The target is a fimbrial-type adhesion domain-containing protein from Enterobacterales.

Target sequence: MLSIGGGGEIVPAGCTIMKSNILVPMGKRDKSDFQGVGSSTAWENVDIPLSCSQSAKINVRIDAVADGSAPGLMKLDGAPGDMAASGVGIQLYYRSDNNPVAFGQERFYQQSANGGNESVQLKARYYQTHERIVPGTANGTATFTLTYK

Starting antibody Fv, numbered sequentially along each chain: VH: EVQLQESGPSLVKPSQTLSLTCSVTGDSVSSRDWSWIRKFPGNKLEYMGYIDEEGYTYYHPSLKSRISITRDTSKNQYYLQLNSVTTEDTATYYCASNLLRVWGAGTTVTVSS VL: DIVLTQSPATLSVTPGDSVSLSCRASQSISDFLHWYQQKSHESPRLLIKYASQSLSGIPSRFSGSGSGTDFTLSINSVETEDFGMYFCQQDQVDAQTFGGGTKLEIK

Predicted starting complex, target first:
Amino acid sequence: MLSIGGGGEIVPAGCTIMKSNILVPMGKRDKSDFQGVGSSTAWENVDIPLSCSQSAKINVRIDAVADGSAPGLMKLDGAPGDMAASGVGIQLYYRSDNNPVAFGQERFYQQSANGGNESVQLKARYYQTHERIVPGTANGTATFTLTYK
Amino acid sequence: EVQLQESGPSLVKPSQTLSLTCSVTGDSVSSRDWSWIRKFPGNKLEYMGYIDEEGYTYYHPSLKSRISITRDTSKNQYYLQLNSVTTEDTATYYCASNLLRVWGAGTTVTVSS
Amino acid sequence: DIVLTQSPATLSVTPGDSVSLSCRASQSISDFLHWYQQKSHESPRLLIKYASQSLSGIPSRFSGSGSGTDFTLSINSVETEDFGMYFCQQDQVDAQTFGGGTKLEIK
């Protein structure tokens, strides 16, 4: 399960995040879905709905605990009592240009020429980081921040 | 503007290694995923693999024992090697950016005795 | 591998006609399906991403629809510049695949 918390810097003219929390079901995964370090599950869509004023420029920053093993990779959430899975992370990419998320870095996403409903379109998958996978809860949390120029 | 240009031999003998170069301008070869695709006679396209920003590679399983994709960041180039070619490897080879948005012009390689 | 089956193989039309090209996947690929045009002596050009999303610089007469296993590329009022090959491609998994293509030709 990927959870994206809606928060950030809002300036007078721009966009409003339509949901403060976005939960993305990543599906139940079996160890057999992985074929060694670097293998991954199928991509799942992640959409962050916005309501924008006309001509708003959408700049985004996504924050998470990064895992440097691959582009756009974030670590799973920890859990008391070692209930969390290990040996996998969540890989997060933009669907718009297929670039990995650079956690902690602001980027221009697009301009809402006509305003109205817009979406920051991402995709997420599990990615194997270690030869051995330890089963458990496989949740990740990212923070989404909007800025305007 | 990102631009891609393939280069390499147009004729390779069976059992040899096919080596192609993709020269990238307008972007860094280490800034995104870069792909190799080939088009067979009869217009059939096959996705061969990619190299990502970190240098990790993915290879299509049908080619995994024969294919290598590498890069040289100082030359801003990435490369395809395909070992032990047969006449069935005759195709036009393309390099492309990730999402396959920008493609090179393609280079036709014939595998023949 | 996820097989993409395009039909028809060839479509002969008069400029001004509206046409639909089909792509069917052997298993669900959600909306991870993209459409390309390739004219003679040119590189492929991305027309539609994620089944239905338009791209800057692509004429509005091109549109896409579908999800799961059945996908359609529609061209409203075909122009002479539209003749050529059309391919679908999926990237829901790293083992990406292309359809066999549809040739759009002048009647």

All structures here are computed, and effects on binding are inferred from those models rather than measured.

## Candidate 1

Is light D31N predicted to improve affinity?

Result: No, predicted affinity drops sharply. Light Asp31, in CDR-L1, hydrogen-bonds to target Asn45, but with Asn the complex cannot be modelled reliably. An amide can also hydrogen-bond, so the acid's charge may be what matters.

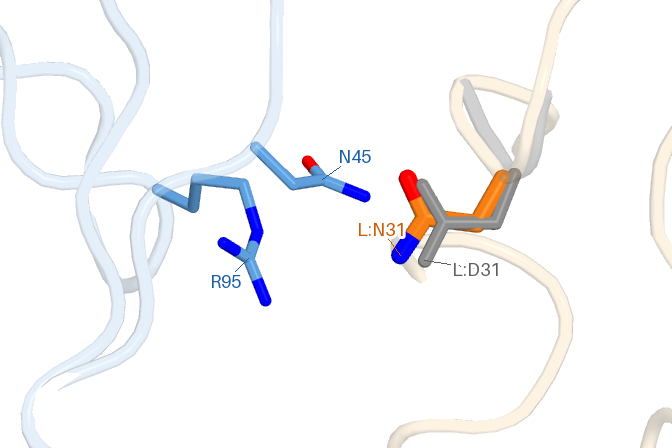
Light D31N overlaid on the earlier pose near target Asn45 and Arg95, with the old side chain gray, the new one orange and target residues blue. Here and below, any dashes link polar atoms that lie close in one sampled model; a bond that most other predictions lack is treated as absent in the text.

## Candidate 2

After heavy N98Q, how well does the antibody bind?

Result: Probably less well than before. Heavy Asn98, in CDR-H3, packs against and hydrogen-bonds to the target's own Asn98. Gln leaves the pose uncertain, suggesting that its extra methylene carries the amide too far.

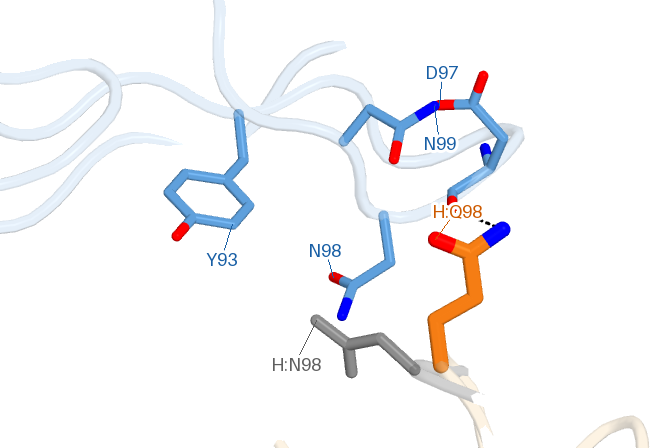
Heavy N98Q with target Tyr93, Asp97, Asn98 and Asn99.

## Candidate 3

Might light D94V be expected to bind more poorly?

Result: Yes, much poorer binding is expected. Light Asp94, in CDR-L3, forms a salt bridge with target Arg125. Val cannot pair with that charge, which may explain why no dependable pose emerges.

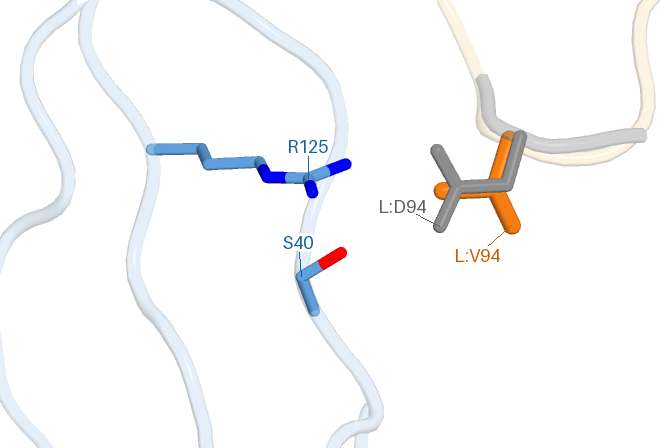
Light D94V overlaid on the earlier pose near target Ser40 and Arg125.

## Candidate 4

Is heavy S30T positive, negative or null for affinity?

Result: Null, most likely. Neither Ser nor Thr at this CDR-H1 position keeps a steady hold on the target. Elsewhere, heavy Arg101 loses its hydrogen bond to the target's Ser96 backbone, at no apparent cost.

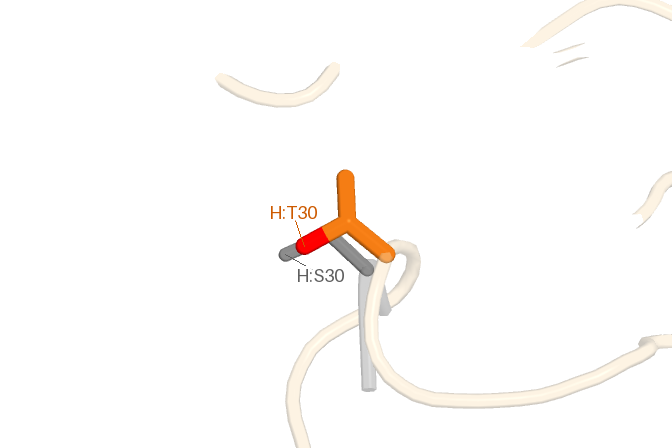
Heavy S30T, with no target residue close enough to draw.

## Candidate 5

How would heavy Y56L change engagement with the target?

Result: It is predicted to strengthen engagement. In CDR-H2, Tyr only grazes target Val37 and Tyr127, whereas Leu rests against target Ala70. A smaller, nonaromatic side chain may fit this spot more easily. The gain comes despite losing the bond from heavy Arg101 to target Ser96, and Y56L enters the working design.

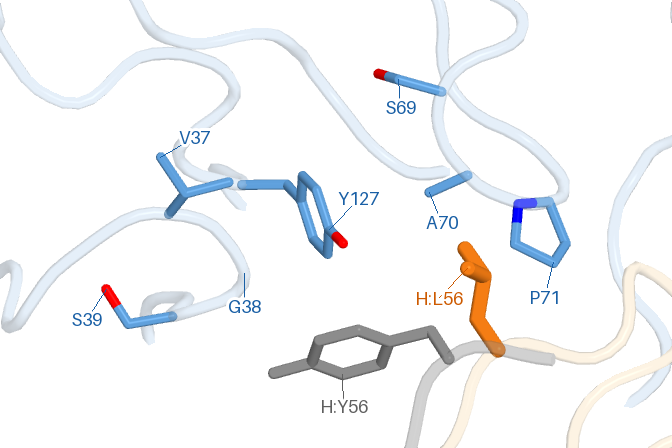
Heavy Y56L with target residues including Val37, Ala70 and Tyr127.

## Candidate 6

Does heavy E53Q raise the working design's predicted affinity?

Result: Yes, by a large margin. Heavy Glu53, in CDR-H2, lies against target Pro71 and Pro100. Gln keeps the Pro100 contact, and heavy Asp33 gains a hydrogen bond to target Tyr93. Prolines offer a carboxylate no partner, so a neutral group of similar size may be easier to bury. E53Q is carried forward.

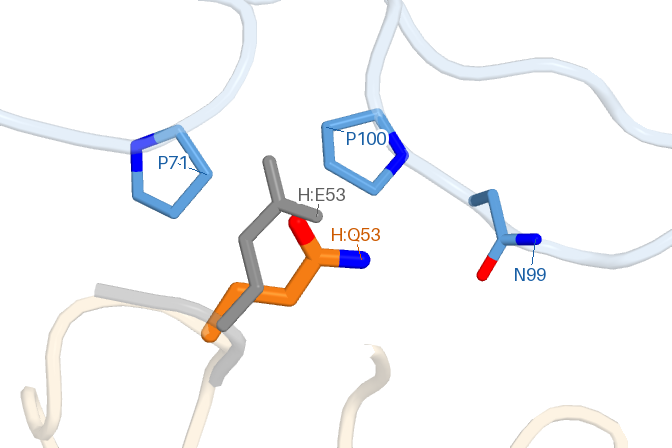
Heavy E53Q with target Pro71, Asn99 and Pro100.

## Candidate 7

How well does the antibody bind with heavy L56I?

Result: Probably about as well as before. Ile meets target Ala70 just as Leu does, while heavy Leu99 picks up contact with target Asn98. The site seems indifferent to where the side chain branches, and Leu stays.

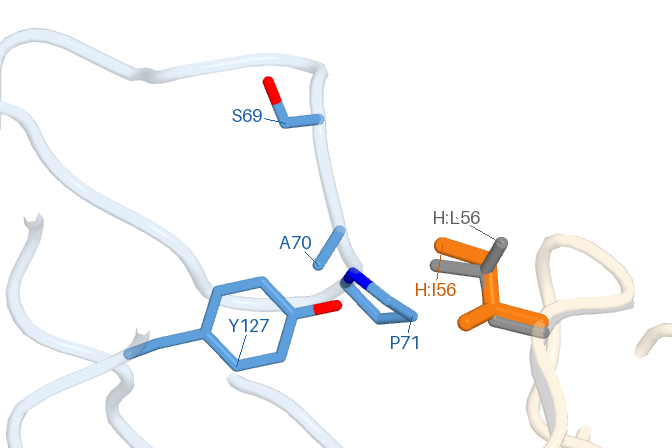
Heavy L56I with target Ser69, Ala70, Pro71 and Tyr127.

## Candidate 8

Should heavy E54G be expected to weaken binding?

Result: No, it should bind better. Heavy Glu54, in CDR-H2, leans on target Pro71, which Gly scarcely reaches. Less contact does not explain a gain, but removing an acid from beside a nonpolar ring might. E54G joins the working design.

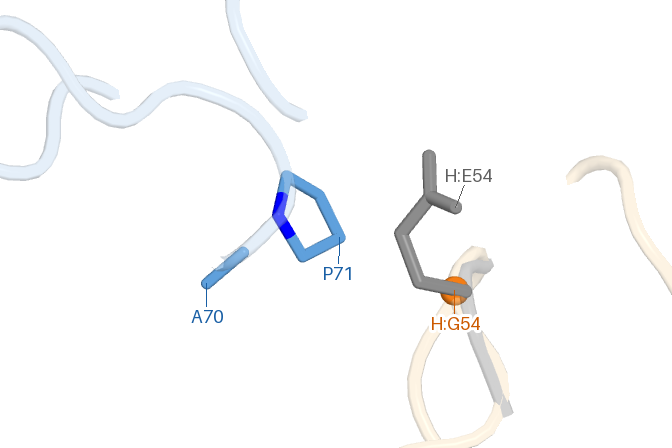
Heavy E54G with target Ala70 and Pro71.

## Candidate 9

Would heavy D33Q rate as positive, negative or null?

Result: Most likely null for affinity. Heavy Asp33, in CDR-H1, hydrogen-bonds to and packs against target Tyr93, while Gln merely brushes target Asn98. Heavy Tyr50 also loses its hydrogen bond to target Arg125.

New contacts may compensate: heavy Gln53 hydrogen-bonds to target Asn99, heavy Leu99 meets target Asp97, and light Asp31 forms a salt bridge with target Arg95. The working design keeps Asp33.

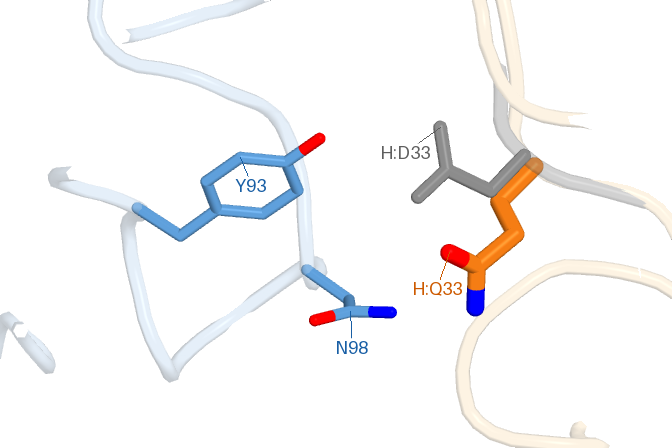
Heavy D33Q with target Tyr93 and Asn98.

## Candidate 10

What would light Q92R do to engagement?

Result: It is predicted to weaken engagement greatly. Light Gln92, in CDR-L3, nestles against target Ala42 and Trp43 and hydrogen-bonds to the Trp43 backbone through both its side chain and its own backbone. Arg yields no trustworthy pose, perhaps because a longer, charged side chain disrupts this close pairing.

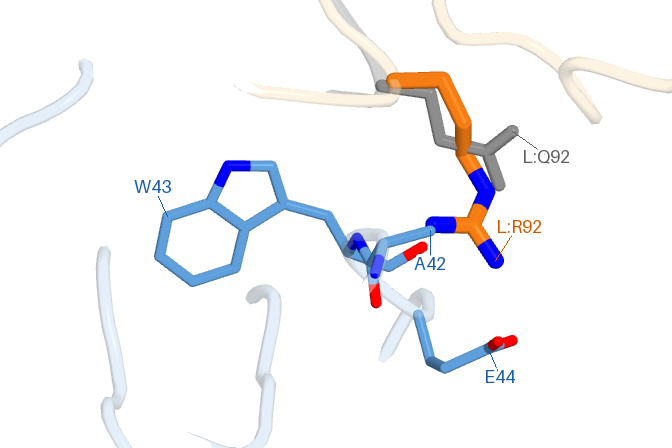
Light Q92R overlaid on the earlier pose near target Ala42, Trp43 and Glu44.

## Candidate 11

Can light D31Y be expected to improve affinity?

Result: No, predicted affinity falls steeply. A bulky neutral ring replaces the acid that bonds to target Asn45, and the model finds no convincing placement. Since the much smaller Asn also fares badly, lost charge is a likelier common cause than crowding.

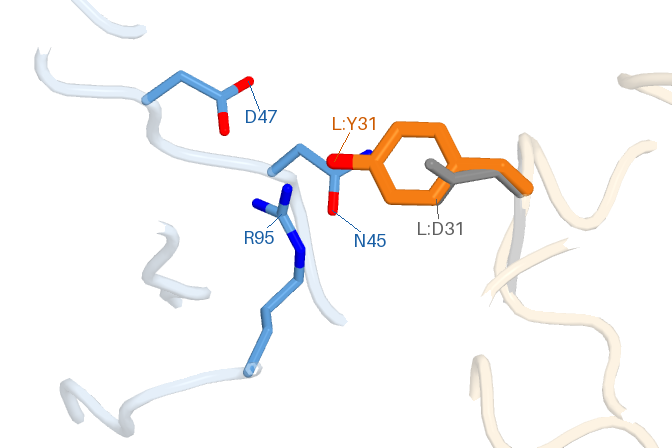
Light D31Y overlaid on the earlier pose near target Asn45, Asp47 and Arg95.

## Candidate 12

Following light D91G, how well does the antibody bind?

Result: Probably far less well. Light Asp91, in CDR-L3, only skims target Trp43 and Lys123, yet with Gly the pose becomes unreliable. Such faint contacts do not explain the loss. Asp may support the loop's shape or complement the lysine's charge.

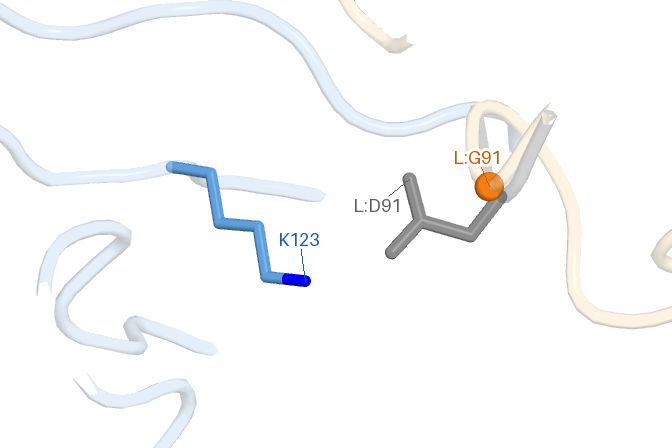
Light D91G overlaid on the earlier pose near target Lys123.

## Candidate 13

Might heavy S31L bind more poorly?

Result: No, binding should be similar. At this CDR-H1 position, Ser and Leu alike make only glancing contact with target Asn99. The added hydrophobic bulk seems to find nothing to cover, and Ser stays.

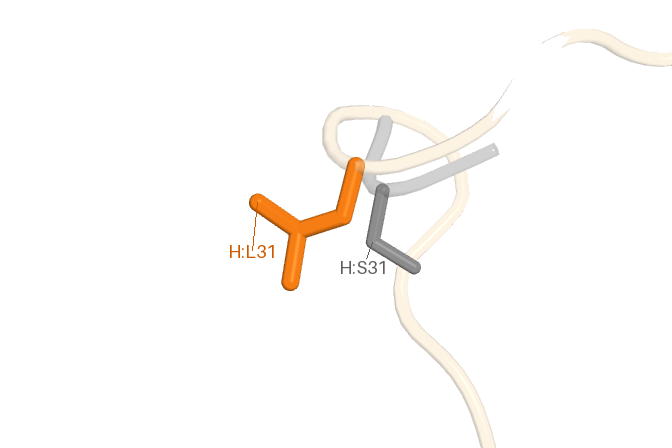
Heavy S31L, with no target residue near enough to draw.

## Candidate 14

Does light D31G count as positive, negative or null for affinity?

Result: Strongly negative, most likely. Gly removes the side chain that bonds to target Asn45, and no credible pose remains. An amide, an aromatic ring and no side chain at all each fare badly, which points to the carboxylate, perhaps because target Arg95 lies nearby.

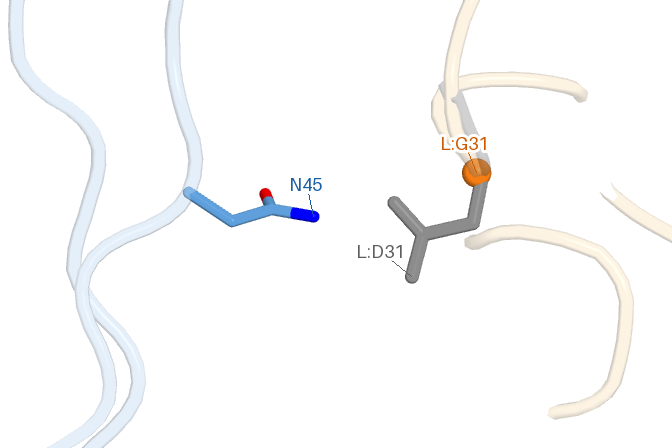
Light D31G overlaid on the earlier pose near target Asn45.

## Candidate 15

How would heavy G54W alter engagement?

Result: It leaves predicted engagement about unchanged. Where Gly hardly reaches target Pro71, Trp spreads over target Gly68, Ala70 and Pro71, and heavy Gln53 gains a hydrogen bond to target Asn99. That such different residues perform alike suggests the earlier gain came from removing Glu. Gly stays.

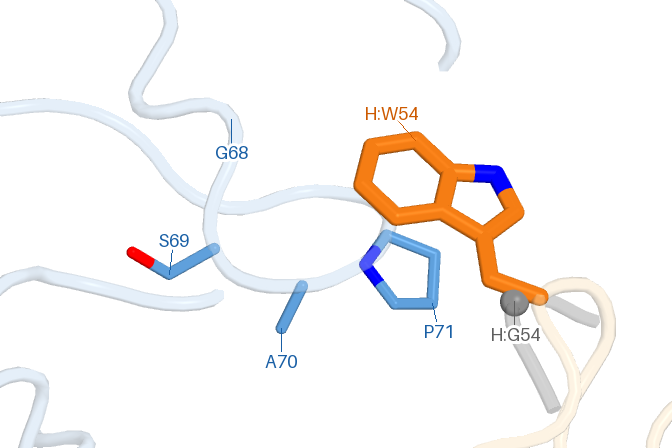
Heavy G54W with target Gly68, Ser69, Ala70 and Pro71.

## Candidate 16

Is heavy L56M predicted to increase affinity?

Result: No, predicted affinity is steady. Met gives up Leu's packing against target Ala70 and just brushes target Ser69 and Tyr127. The Ala70 contact thus seems dispensable, and shedding the Tyr ring may be what helps here. Leu stays.

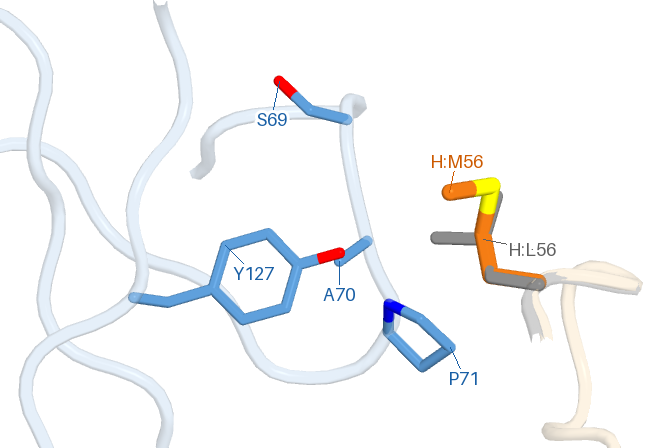
Heavy L56M with target Ser69, Ala70, Pro71 and Tyr127.

## What this target wants

The best design is candidate 8, carrying heavy E53Q/E54G/Y56L. It has a confidently modelled interface and is predicted to bind far better than the starting antibody.

Final sequence: VH: EVQLQESGPSLVKPSQTLSLTCSVTGDSVSSRDWSWIRKFPGNKLEYMGYIDQGGLTYYHPSLKSRISITRDTSKNQYYLQLNSVTTEDTATYYCASNLLRVWGAGTTVTVSS VL: DIVLTQSPATLSVTPGDSVSLSCRASQSISDFLHWYQQKSHESPRLLIKYASQSLSGIPSRFSGSGSGTDFTLSINSVETEDFGMYFCQQDQVDAQTFGGGTKLEIK

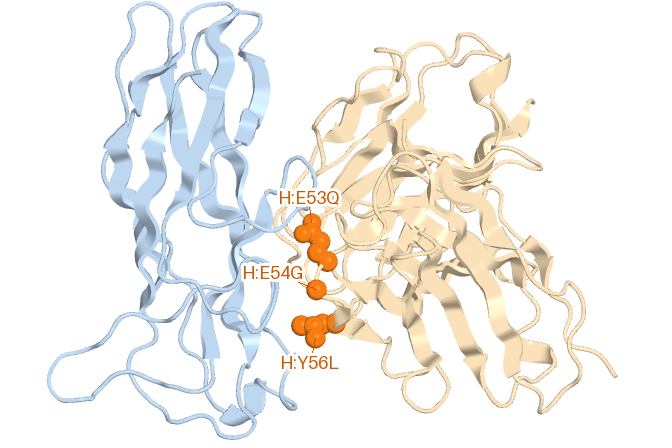
The whole final complex, with the target pale blue, the antibody pale orange and side chains that differ from the start as orange spheres.

The predictions favor preserving the light chain's polar contacts: Asp31 at target Asn45, Asp94 at target Arg125, Gln92 along the target's Trp43 backbone, and Asp91 near target Lys123. They disfavor neutral replacements for those acids and Arg at light 92. In the heavy chain, they prefer the short amide of Asn98, which in the final model bonds to target Asp97, Asn98 and Asn99.

Light Phe32, Lys49, Tyr50, Gln53 and Val93 and heavy Tyr50 and Asp52 also contact the target, but their preferences are untested.

The predicted gains lie in CDR-H2, facing target Ala70, Pro71 and Pro100. This largely nonpolar patch favors neutral Gln at heavy 53, Gly or Trp at heavy 54, and Leu, Ile or Met at heavy 56. It disfavors Glu at the first two positions and Tyr at the third. The substitutions tried at heavy 30, 31 and 33 make little difference, and extra contact alone brings no assurance of better predicted binding.